The target was a TerB family tellurite resistance protein from Portibacter, possibly a single domain of it.

Target sequence: MNWNQEEFIAYLLIYASYADGEFSLEERQMILNKVNNDSFHKIMAEYAMDDDDAVKMEKIKAYEGIYYPTSVQKQELMHFVKQLFYSDNVFSDDEQDLWERLREII

Starting nanobody, numbered sequentially along the chain: QVQLVESGGGLVQAGGSLRLSCGASGTISRLAAMGWYRQASGKQRELVASIDRSDITLYADSVKGRFTISRDNAKNTVYLQMNSLKPEDTAVYYCKAVEEGPTTLIDYWGQGTQVTVSS

A model of the two together, with the target as the first chain:
């Protein structure tokens, strides 16, 4: 696969949205405010067919290094993830676990 | 309610071709993607190819240029044309379809079909 920056953001945010196995309408709307509809649906299909969490994490790590290489850029990326988790009011246990895993690779 | 049924597997000599088919026995109301996984003996299951509702395809690097995925929109059927087969393509091939529910993804798996490539 060969993602542009918008497609990488879509994948990361979709992955984060499914932290507890459910992807709310609010989370979907927040992602669609950042990425166009065609990119969202293309990346949702790729995400759906990625069955292994290790594969998902490897993709995220590879493209994060390409598009967000500086620590300031990495902080901005983690801010997007935090905004997404906040849309569900509070961090769930599953969202906290994912936040910690993402912080270690981003 | 939805069942995926694979067909077209078998034994073939290296360099040969096979065409796999996978059909759904029910209705998938909002299809995100369909595709093929394979699992060789003693190995982890791996994605081989996928196709979405806009016919955008993805392939594993090991099969690019040799395998072609396609689908029949009217019947929720997916095909995998496998050319220039190699012994390392030997595996059980599984069809997968993913339905996009309101808040979840719903996975459907076939039972698998054996592909054996002899040298």
């Amino acid at each position: 696969m060969n993602w542009n920056q918008e497609e990488f953001i879509a994948y990361l945010l979709i992955y984060a949205s499914y932290a507890d196995g459910e992807f709310s309408l609010e989370e979907r709307q927040m992602i669609l405010n950042k990425v166009n509809n065609d990119s969202f649906h293309k990346i949702m299909a790729e995400y759906a067919m990625d069955d292994d969490d290790a594969v998902k994490m490897e993709k995220i790590k590879a493209y994060e290094g390409i598009y967000y290489p500086t620590s300031v850029q990495k902080q901005e990326l983690m801010h997007f993830v935090k905004q997404l988790f906040y849309s569900d009011n509070v961090f769930s246990d599953d969202e906290q676990d994912l936040w910690e895993r993402l912080r270690e690779i981003i | 309610q939805v069942q995926l049924v694979e067909s077209g597997g078998g034994l073939v000599q290296a360099g040969g071709s096979l065409r796999l088919s996978c059909g759904a026995s029910g209705t998938i109301s909002r299809l995100a993607a369909m595709g093929w996984y394979r699992q060789a003996s003693g190995k982890q299951r791996e994605l081989v190819a996928s196709i979405d509702r806009s016919d955008i395809t993805l392939y594993a690097d090991s099969v690019k240029g040799r395998f072609t995925i396609s689908r029949d929109n009217a019947k929720n059927t997916v095909y995998l044309q496998m050319n220039s087969l190699k012994p390392e393509d030997t595996a059980v091939y599984y069809c997968k379809a993913v339905e996009e529910g309101p808040t979840t993804l719903i996975d459907y798996w076939g039972q698998g079909t054996q592909v054996t490539v002899s040298s």

All structures and binding changes were predicted computationally, and none was measured.

## Variant 1: S54R and D107N

For binding to the target, S54R with D107N was predicted to be beneficial. In the binder's CDR2, Ser54 had made no steady contact, whereas Arg54 formed a salt bridge with target Asp38. In CDR3, Asn107 removed a negative charge from beside target Asp51 and only grazed target Ala48. Both changes plausibly suited this acidic surface, although their contributions were not separated and the salt bridge from binder Arg45 to Asp51 was lost. This variant became the current lead.

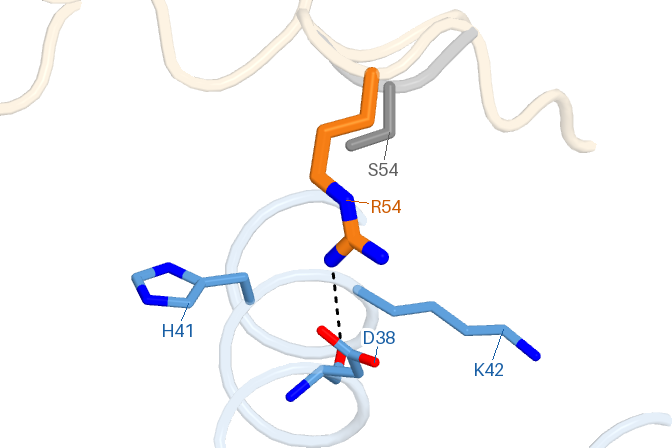
S54R near target Asp38, His41 and Lys42, with the old side chain gray, the new one orange and target residues blue. These views use one predicted model apiece and draw its polar contacts as dashes; the discussion ignores those that don't recur across predictions.

## Variant 2: K96M and T103R

The K96M and T103R variant was predicted to bind far less avidly than the current lead. In CDR3, Lys96 had formed a salt bridge with target Asp51 and a hydrogen bond to the backbone of target Ala48. Met96 kept only the packing against target Met49. Arg103 retained a backbone hydrogen bond with target Phe23 and gained a salt bridge with target Glu22, while binder Arg45 regained Asp51. These gains probably failed to offset the loss of the lysine's charged amine, though neither change was tested alone.

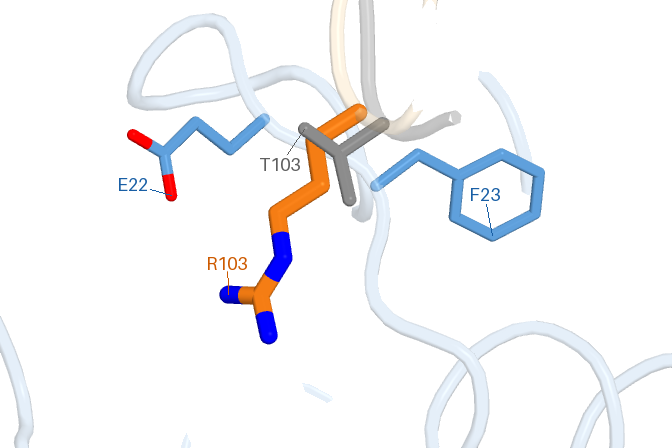
T103R with target Glu22 and Phe23.

## Variant 3: V98A

On the modelled evidence, V98A made little difference to binding. Alanine at this CDR3 position still packed against target Ala48, and binder Thr103 gained contact with target Glu22. The extra methyl groups of valine therefore appeared dispensable. The current lead kept Val98.

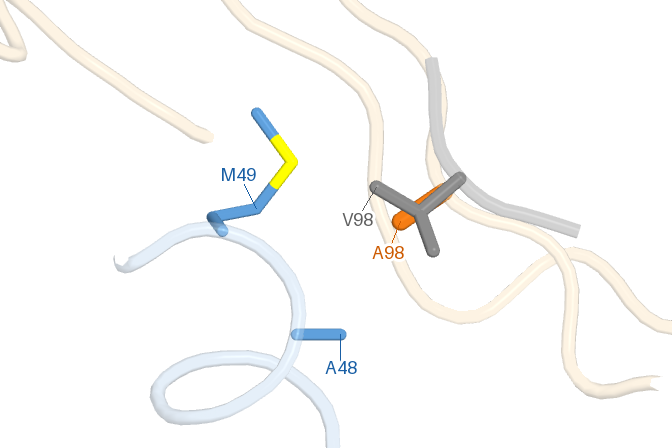
V98A with target Ala48 and Met49.

## Variant 4: G35A and T104S

The predicted effect of G35A with T104S was much weaker binding. Gly35 in CDR1 had only brushed target Met49, and Thr104 in CDR3 had lain at the edge of target Tyr18, Gly21 and Glu22. The variant could not be placed reliably on the target. Such light contacts did not explain so large a loss, and either change could have been responsible.

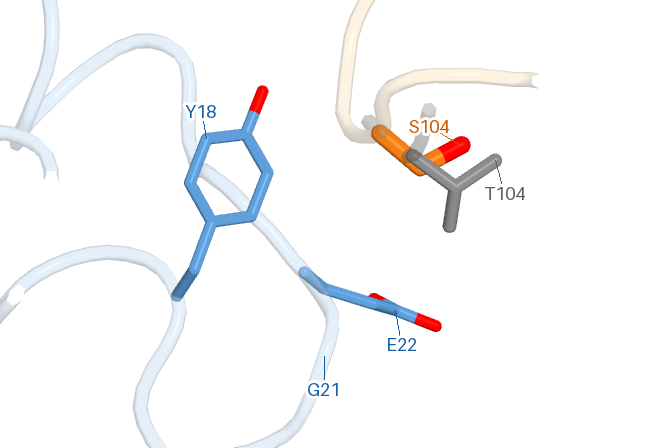
T104S near target Tyr18, Gly21 and Glu22.

## Variant 5: E100P

For binding to the target, E100P was predicted to be strongly detrimental. Glu100 in CDR3 had formed a salt bridge with target Arg28, and no reliable complex was obtained with proline in its place. Proline both removes the charge and restricts the backbone, so the loss may have reflected the missing bridge, an altered loop shape or both.

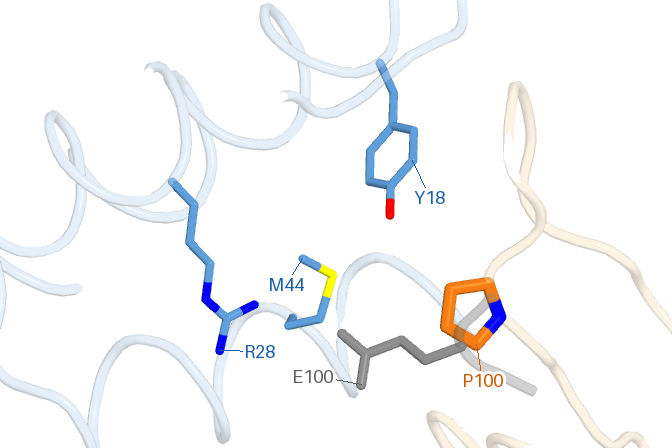
E100P near target Tyr18, Arg28 and Met44.

## Variant 6: D52S and L105V

The D52S and L105V variant was expected to bind much less tightly than the current lead. Asp52 in CDR2 had rested against target Ala45, and Leu105 in CDR3 against target Tyr18, Tyr47 and Ala48. With both side chains shortened, the binding mode became uncertain. Valine may have fallen short of that hydrophobic patch, but a cost from Ser52 could not be excluded.

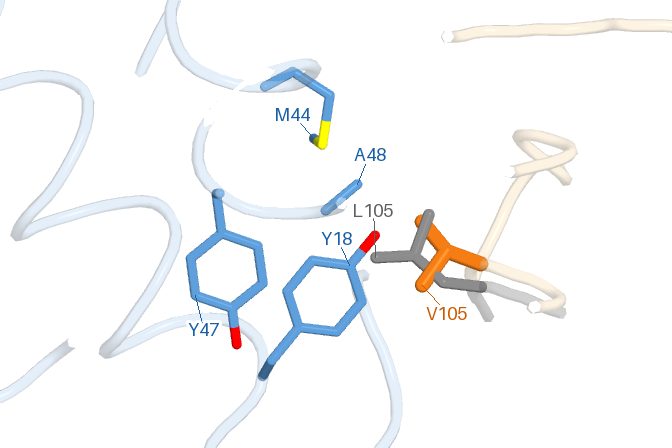
L105V with target Tyr18, Met44, Tyr47 and Ala48.

## Variant 7: V98W and N107L

Taken together, V98W and N107L amounted to a large loss in predicted binding. Both CDR3 residues had been near target Ala48, Val98 packing against it and Asn107 making only marginal contact. No dependable pose emerged. Since alanine had sufficed at position 98, tryptophan may have been too bulky there, although the effect of Leu107 remained unresolved.

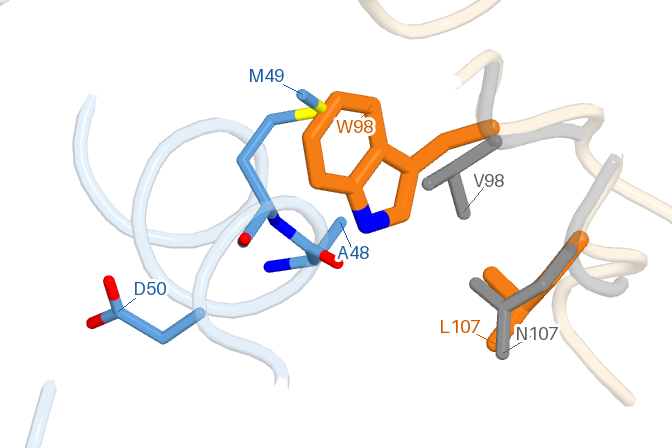
V98W and N107L laid onto the earlier design's pose, with target Ala48, Met49 and Asp50.

## Variant 8: L58A and P102A

The likely effect of L58A with P102A was weaker binding, according to the predictions. Leu58 in CDR2 had packed against target Glu46, and alanine made no steady contact in its place. CDR3 position 102 merely skimmed target Phe23 as either proline or alanine. The lost leucine packing was the more visible explanation, but removing the proline may also have loosened the loop.

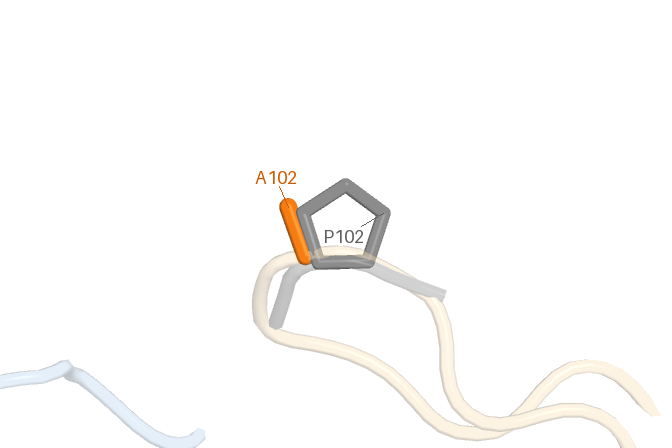
P102A, with no target residue close enough to be drawn.

## Variant 9: G35S and T103S

For binding to the target, G35S with T103S was computed to be highly detrimental. Binder Thr103 had packed against target Phe23 and shared a backbone hydrogen bond with it, while Gly35 had been just within reach of target Met49. The complex was no longer predicted with confidence. Serine could in principle keep the backbone bond but lacks threonine's methyl group. As with G35A, a side chain had also been added at position 35, so the cause was ambiguous.

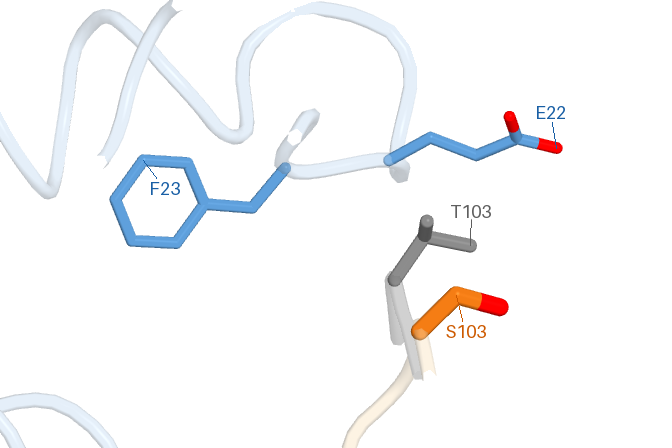
T103S laid onto the earlier design's pose, with target Glu22 and Phe23.

## Variant 10: T104S and N107L

The T104S and N107L variant was predicted to bind far more weakly than the current lead, and its position on the target was uncertain. Binder Thr104 had only light contact with target Tyr18, Gly21 and Glu22, as had binder Asn107 with target Ala48, so the contacts offered no clear explanation. Both changes had appeared in earlier unfavorable pairs, but neither was isolated.

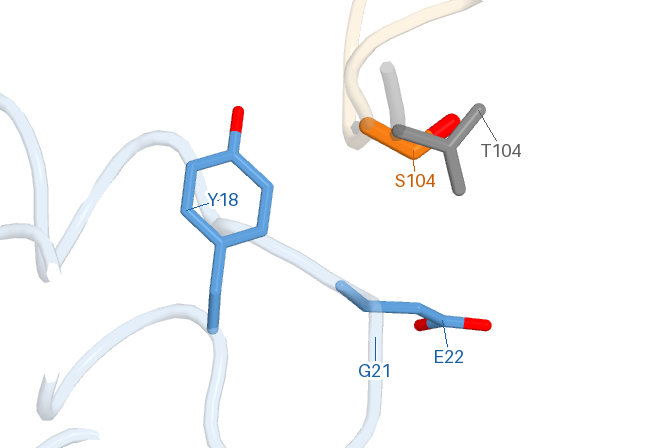
T104S alongside target Tyr18, Gly21 and Glu22.

## Variant 11: S50Q and D52W

In the predictions, S50Q with D52W was a major loss for binding. These CDR2 positions had packed against a target helix, Ser50 at Met49 and Asp52 at Ala45. With larger side chains at both, no trustworthy arrangement of the chains was found. Crowding against the helix was a plausible cause, though it could not be assigned to either change.

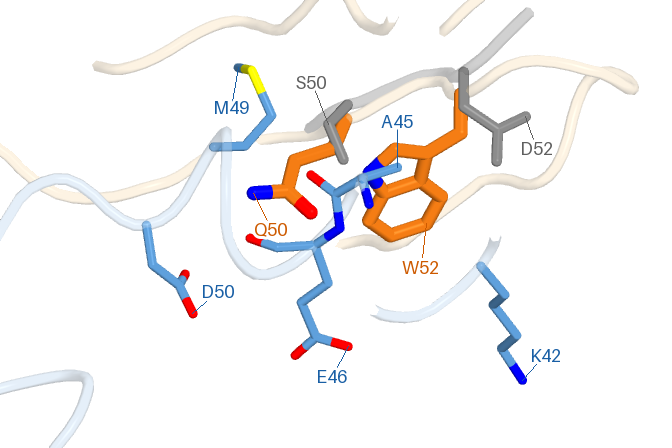
S50Q and D52W laid onto the earlier design's pose, with target Lys42, Ala45, Glu46, Met49 and Asp50.

## Variant 12: G35W and V98W

The expected effect of G35W with V98W was a steep fall in binding strength. Binder Gly35 had bordered target Met49, and binder Val98 had packed against the adjacent target Ala48. The variant had no well-defined pose, probably because this closely fitted region could not accommodate the added indole rings.

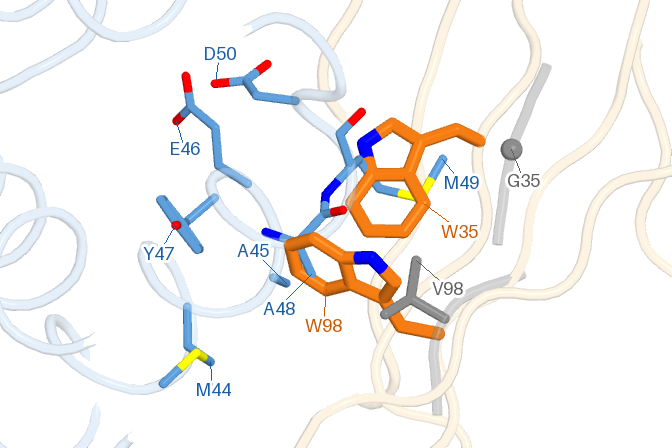
G35W and V98W laid onto the earlier design's pose, with the target stretch from Met44 to Asp50.

## Variant 13: S50N

For binding to the target, S50N was predicted to be severely detrimental. Asparagine packed against target Met49 as serine had, so the contacts alone did not account for the result. Together with the variant containing S50Q, it suggested that a larger polar amide was poorly suited to this CDR2 site beside the methionine.

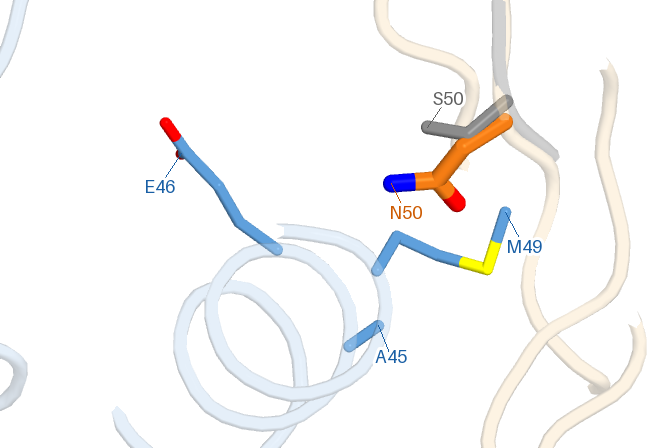
S50N with target Ala45, Glu46 and Met49.

## Variant 14: L105F

The L105F variant was expected to bind less avidly than the current lead. Phenylalanine kept this CDR3 position's contacts with target Tyr18, Tyr47 and Ala48 and also reached target Met44. Elsewhere, binder Thr104 gained packing on target Glu22 and binder Arg30 no longer lay near the like-charged target Arg28, but binder Ala33 lost target Ala45. These shifts did not clearly explain the decline; the rigid ring may have fitted the patch less well than leucine.

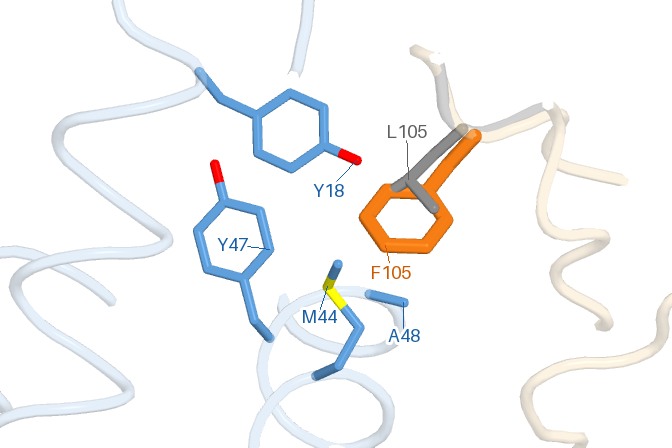
L105F with target Tyr18, Met44, Tyr47 and Ala48.

## Variant 15: V98I

As modelled, V98I represented a large loss for binding. Binder Val98 had packed against target Ala48, and adding a single carbon left the complex without a reliable pose. Alanine had been tolerated here, whereas both variants containing tryptophan had fared badly. The pattern suggested a size limit at about valine.

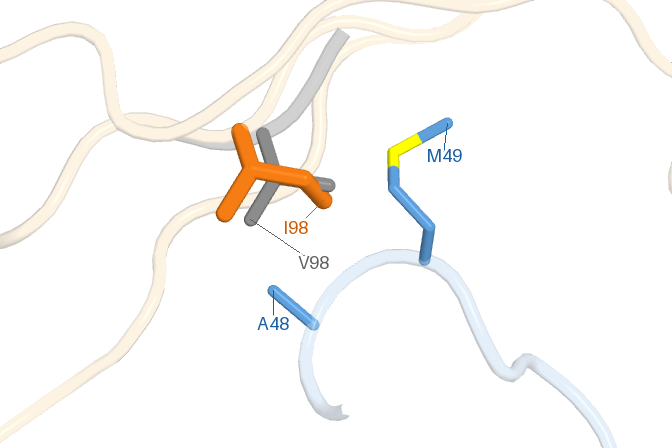
V98I with target Ala48 and Met49.

## Variant 16: M34V and R54G

The predicted consequence of M34V with R54G was far weaker binding. CDR1 position 34 made only slight contact with target Met49 before and after, whereas Gly54 gave up the salt bridge to target Asp38. Framework Tyr37 also lost its hydrogen bond to the backbone of target Asp51, while gaining packing on Met49. The result was consistent with a useful role for Arg54, but Met34 usually points into the nanobody core, and replacing it may have contributed.

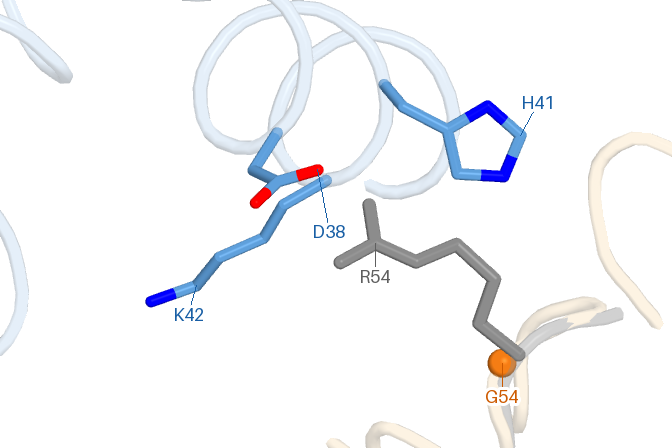
R54G near target Asp38, His41 and Lys42.

## Variant 17: A32L

For binding to the target, A32L was predicted to be beneficial. Ala32 in CDR1 had only grazed target Ala45 and Ala48, whereas leucine packed against target Met44. Binder Arg45 recovered its salt bridge with target Asp51, and binder Ala33 lost contact with Ala45. The longer nonpolar side chain probably helped by covering hydrophobic surface that alanine could not reach. This variant became the current lead, retaining Arg54 and Asn107.

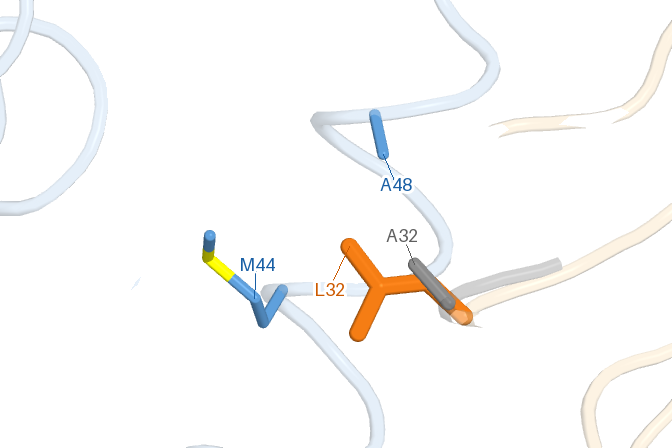
A32L with target Met44 and Ala48.

## Variant 18: G35V

The G35V variant was predicted to bind much less avidly than the current lead. Binder Gly35 had made minimal contact with target Met49, yet valine alone was enough to leave the binding mode unresolved. Variants containing alanine, serine or tryptophan here had behaved similarly. The absence of a side chain probably left room for Met49 or for the binder's own neighboring residues.

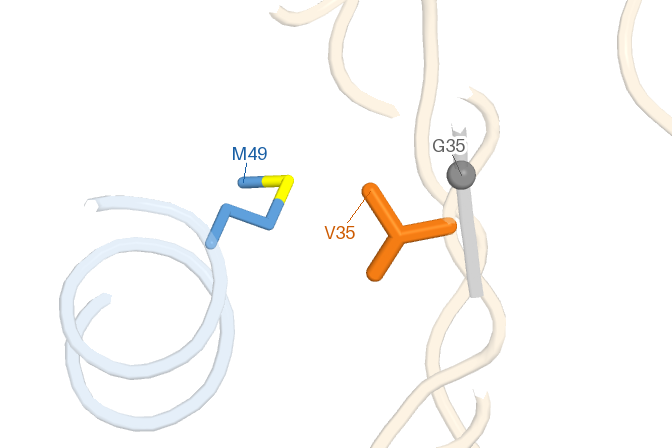
G35V with target Met49.

## Variant 19: L105Q

Judged by the predictions, L105Q was a heavy loss for binding. Glutamine still packed against target Tyr18, Tyr47 and Ala48, and framework Leu47 gained contact with target Met49. The likely cost was a polar amide on a largely hydrophobic patch. With the phenylalanine and valine variants, this suggested that both the nonpolar character and the shape of binder Leu105 mattered.

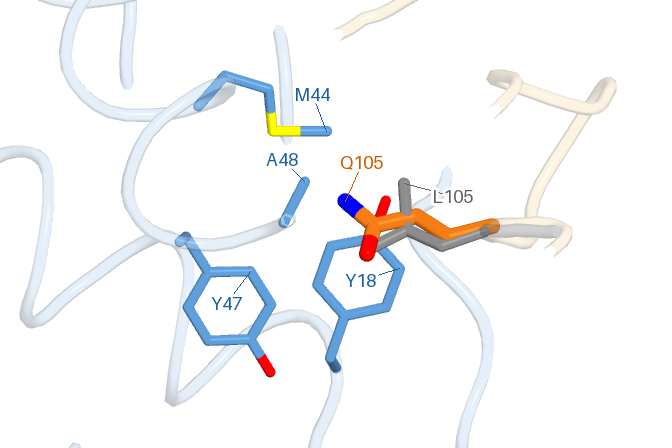
L105Q with target Tyr18, Met44, Tyr47 and Ala48.

## Final design and target preferences

The best design was variant 17, carrying A32L, S54R and D107N. It was predicted to bind far better than the starting nanobody, with a confidently modelled interface.

Final sequence: QVQLVESGGGLVQAGGSLRLSCGASGTISRLLAMGWYRQASGKQRELVASIDRRDITLYADSVKGRFTISRDNAKNTVYLQMNSLKPEDTAVYYCKAVEEGPTTLINYWGQGTQVTVSS

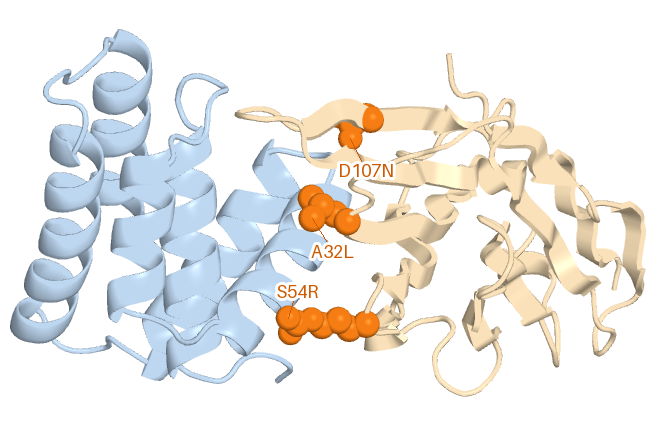
The final complex, with the target pale blue, the binder pale orange and side chains that differ from the start shown as orange spheres.

The predictions favored a close hydrophobic fit around the target helix bearing Met44, Ala48 and Met49. Leucine suited binder position 32, against Met44, and position 105, against target Tyr18, Tyr47 and Ala48. Small residues were preferred beside Ala48 and Met49: glycine at binder position 35, serine at 50, and valine or alanine at 98.

Around this center, the favored design paired complementary charges. Binder Arg54 met target Asp38, binder Lys96 and Arg45 met target Asp51, and binder Glu100 met target Arg28, while neutral Asn107 avoided a like charge near Asp51. Binder Tyr37, Lys96 and Thr103 hydrogen-bonded to the target backbone, and binder Leu58 packed on target Glu46. Much of the evidence for these surrounding positions came from paired changes or contacts alone, so their individual importance was less certain.

The predictions disfavored any tested side chain at binder position 35, larger residues at 50 or 98, proline at 100, and a polar or aromatic replacement for Leu105. Added bulk was favored where it reached Met44, but an extra contact or salt bridge did not by itself ensure stronger predicted binding.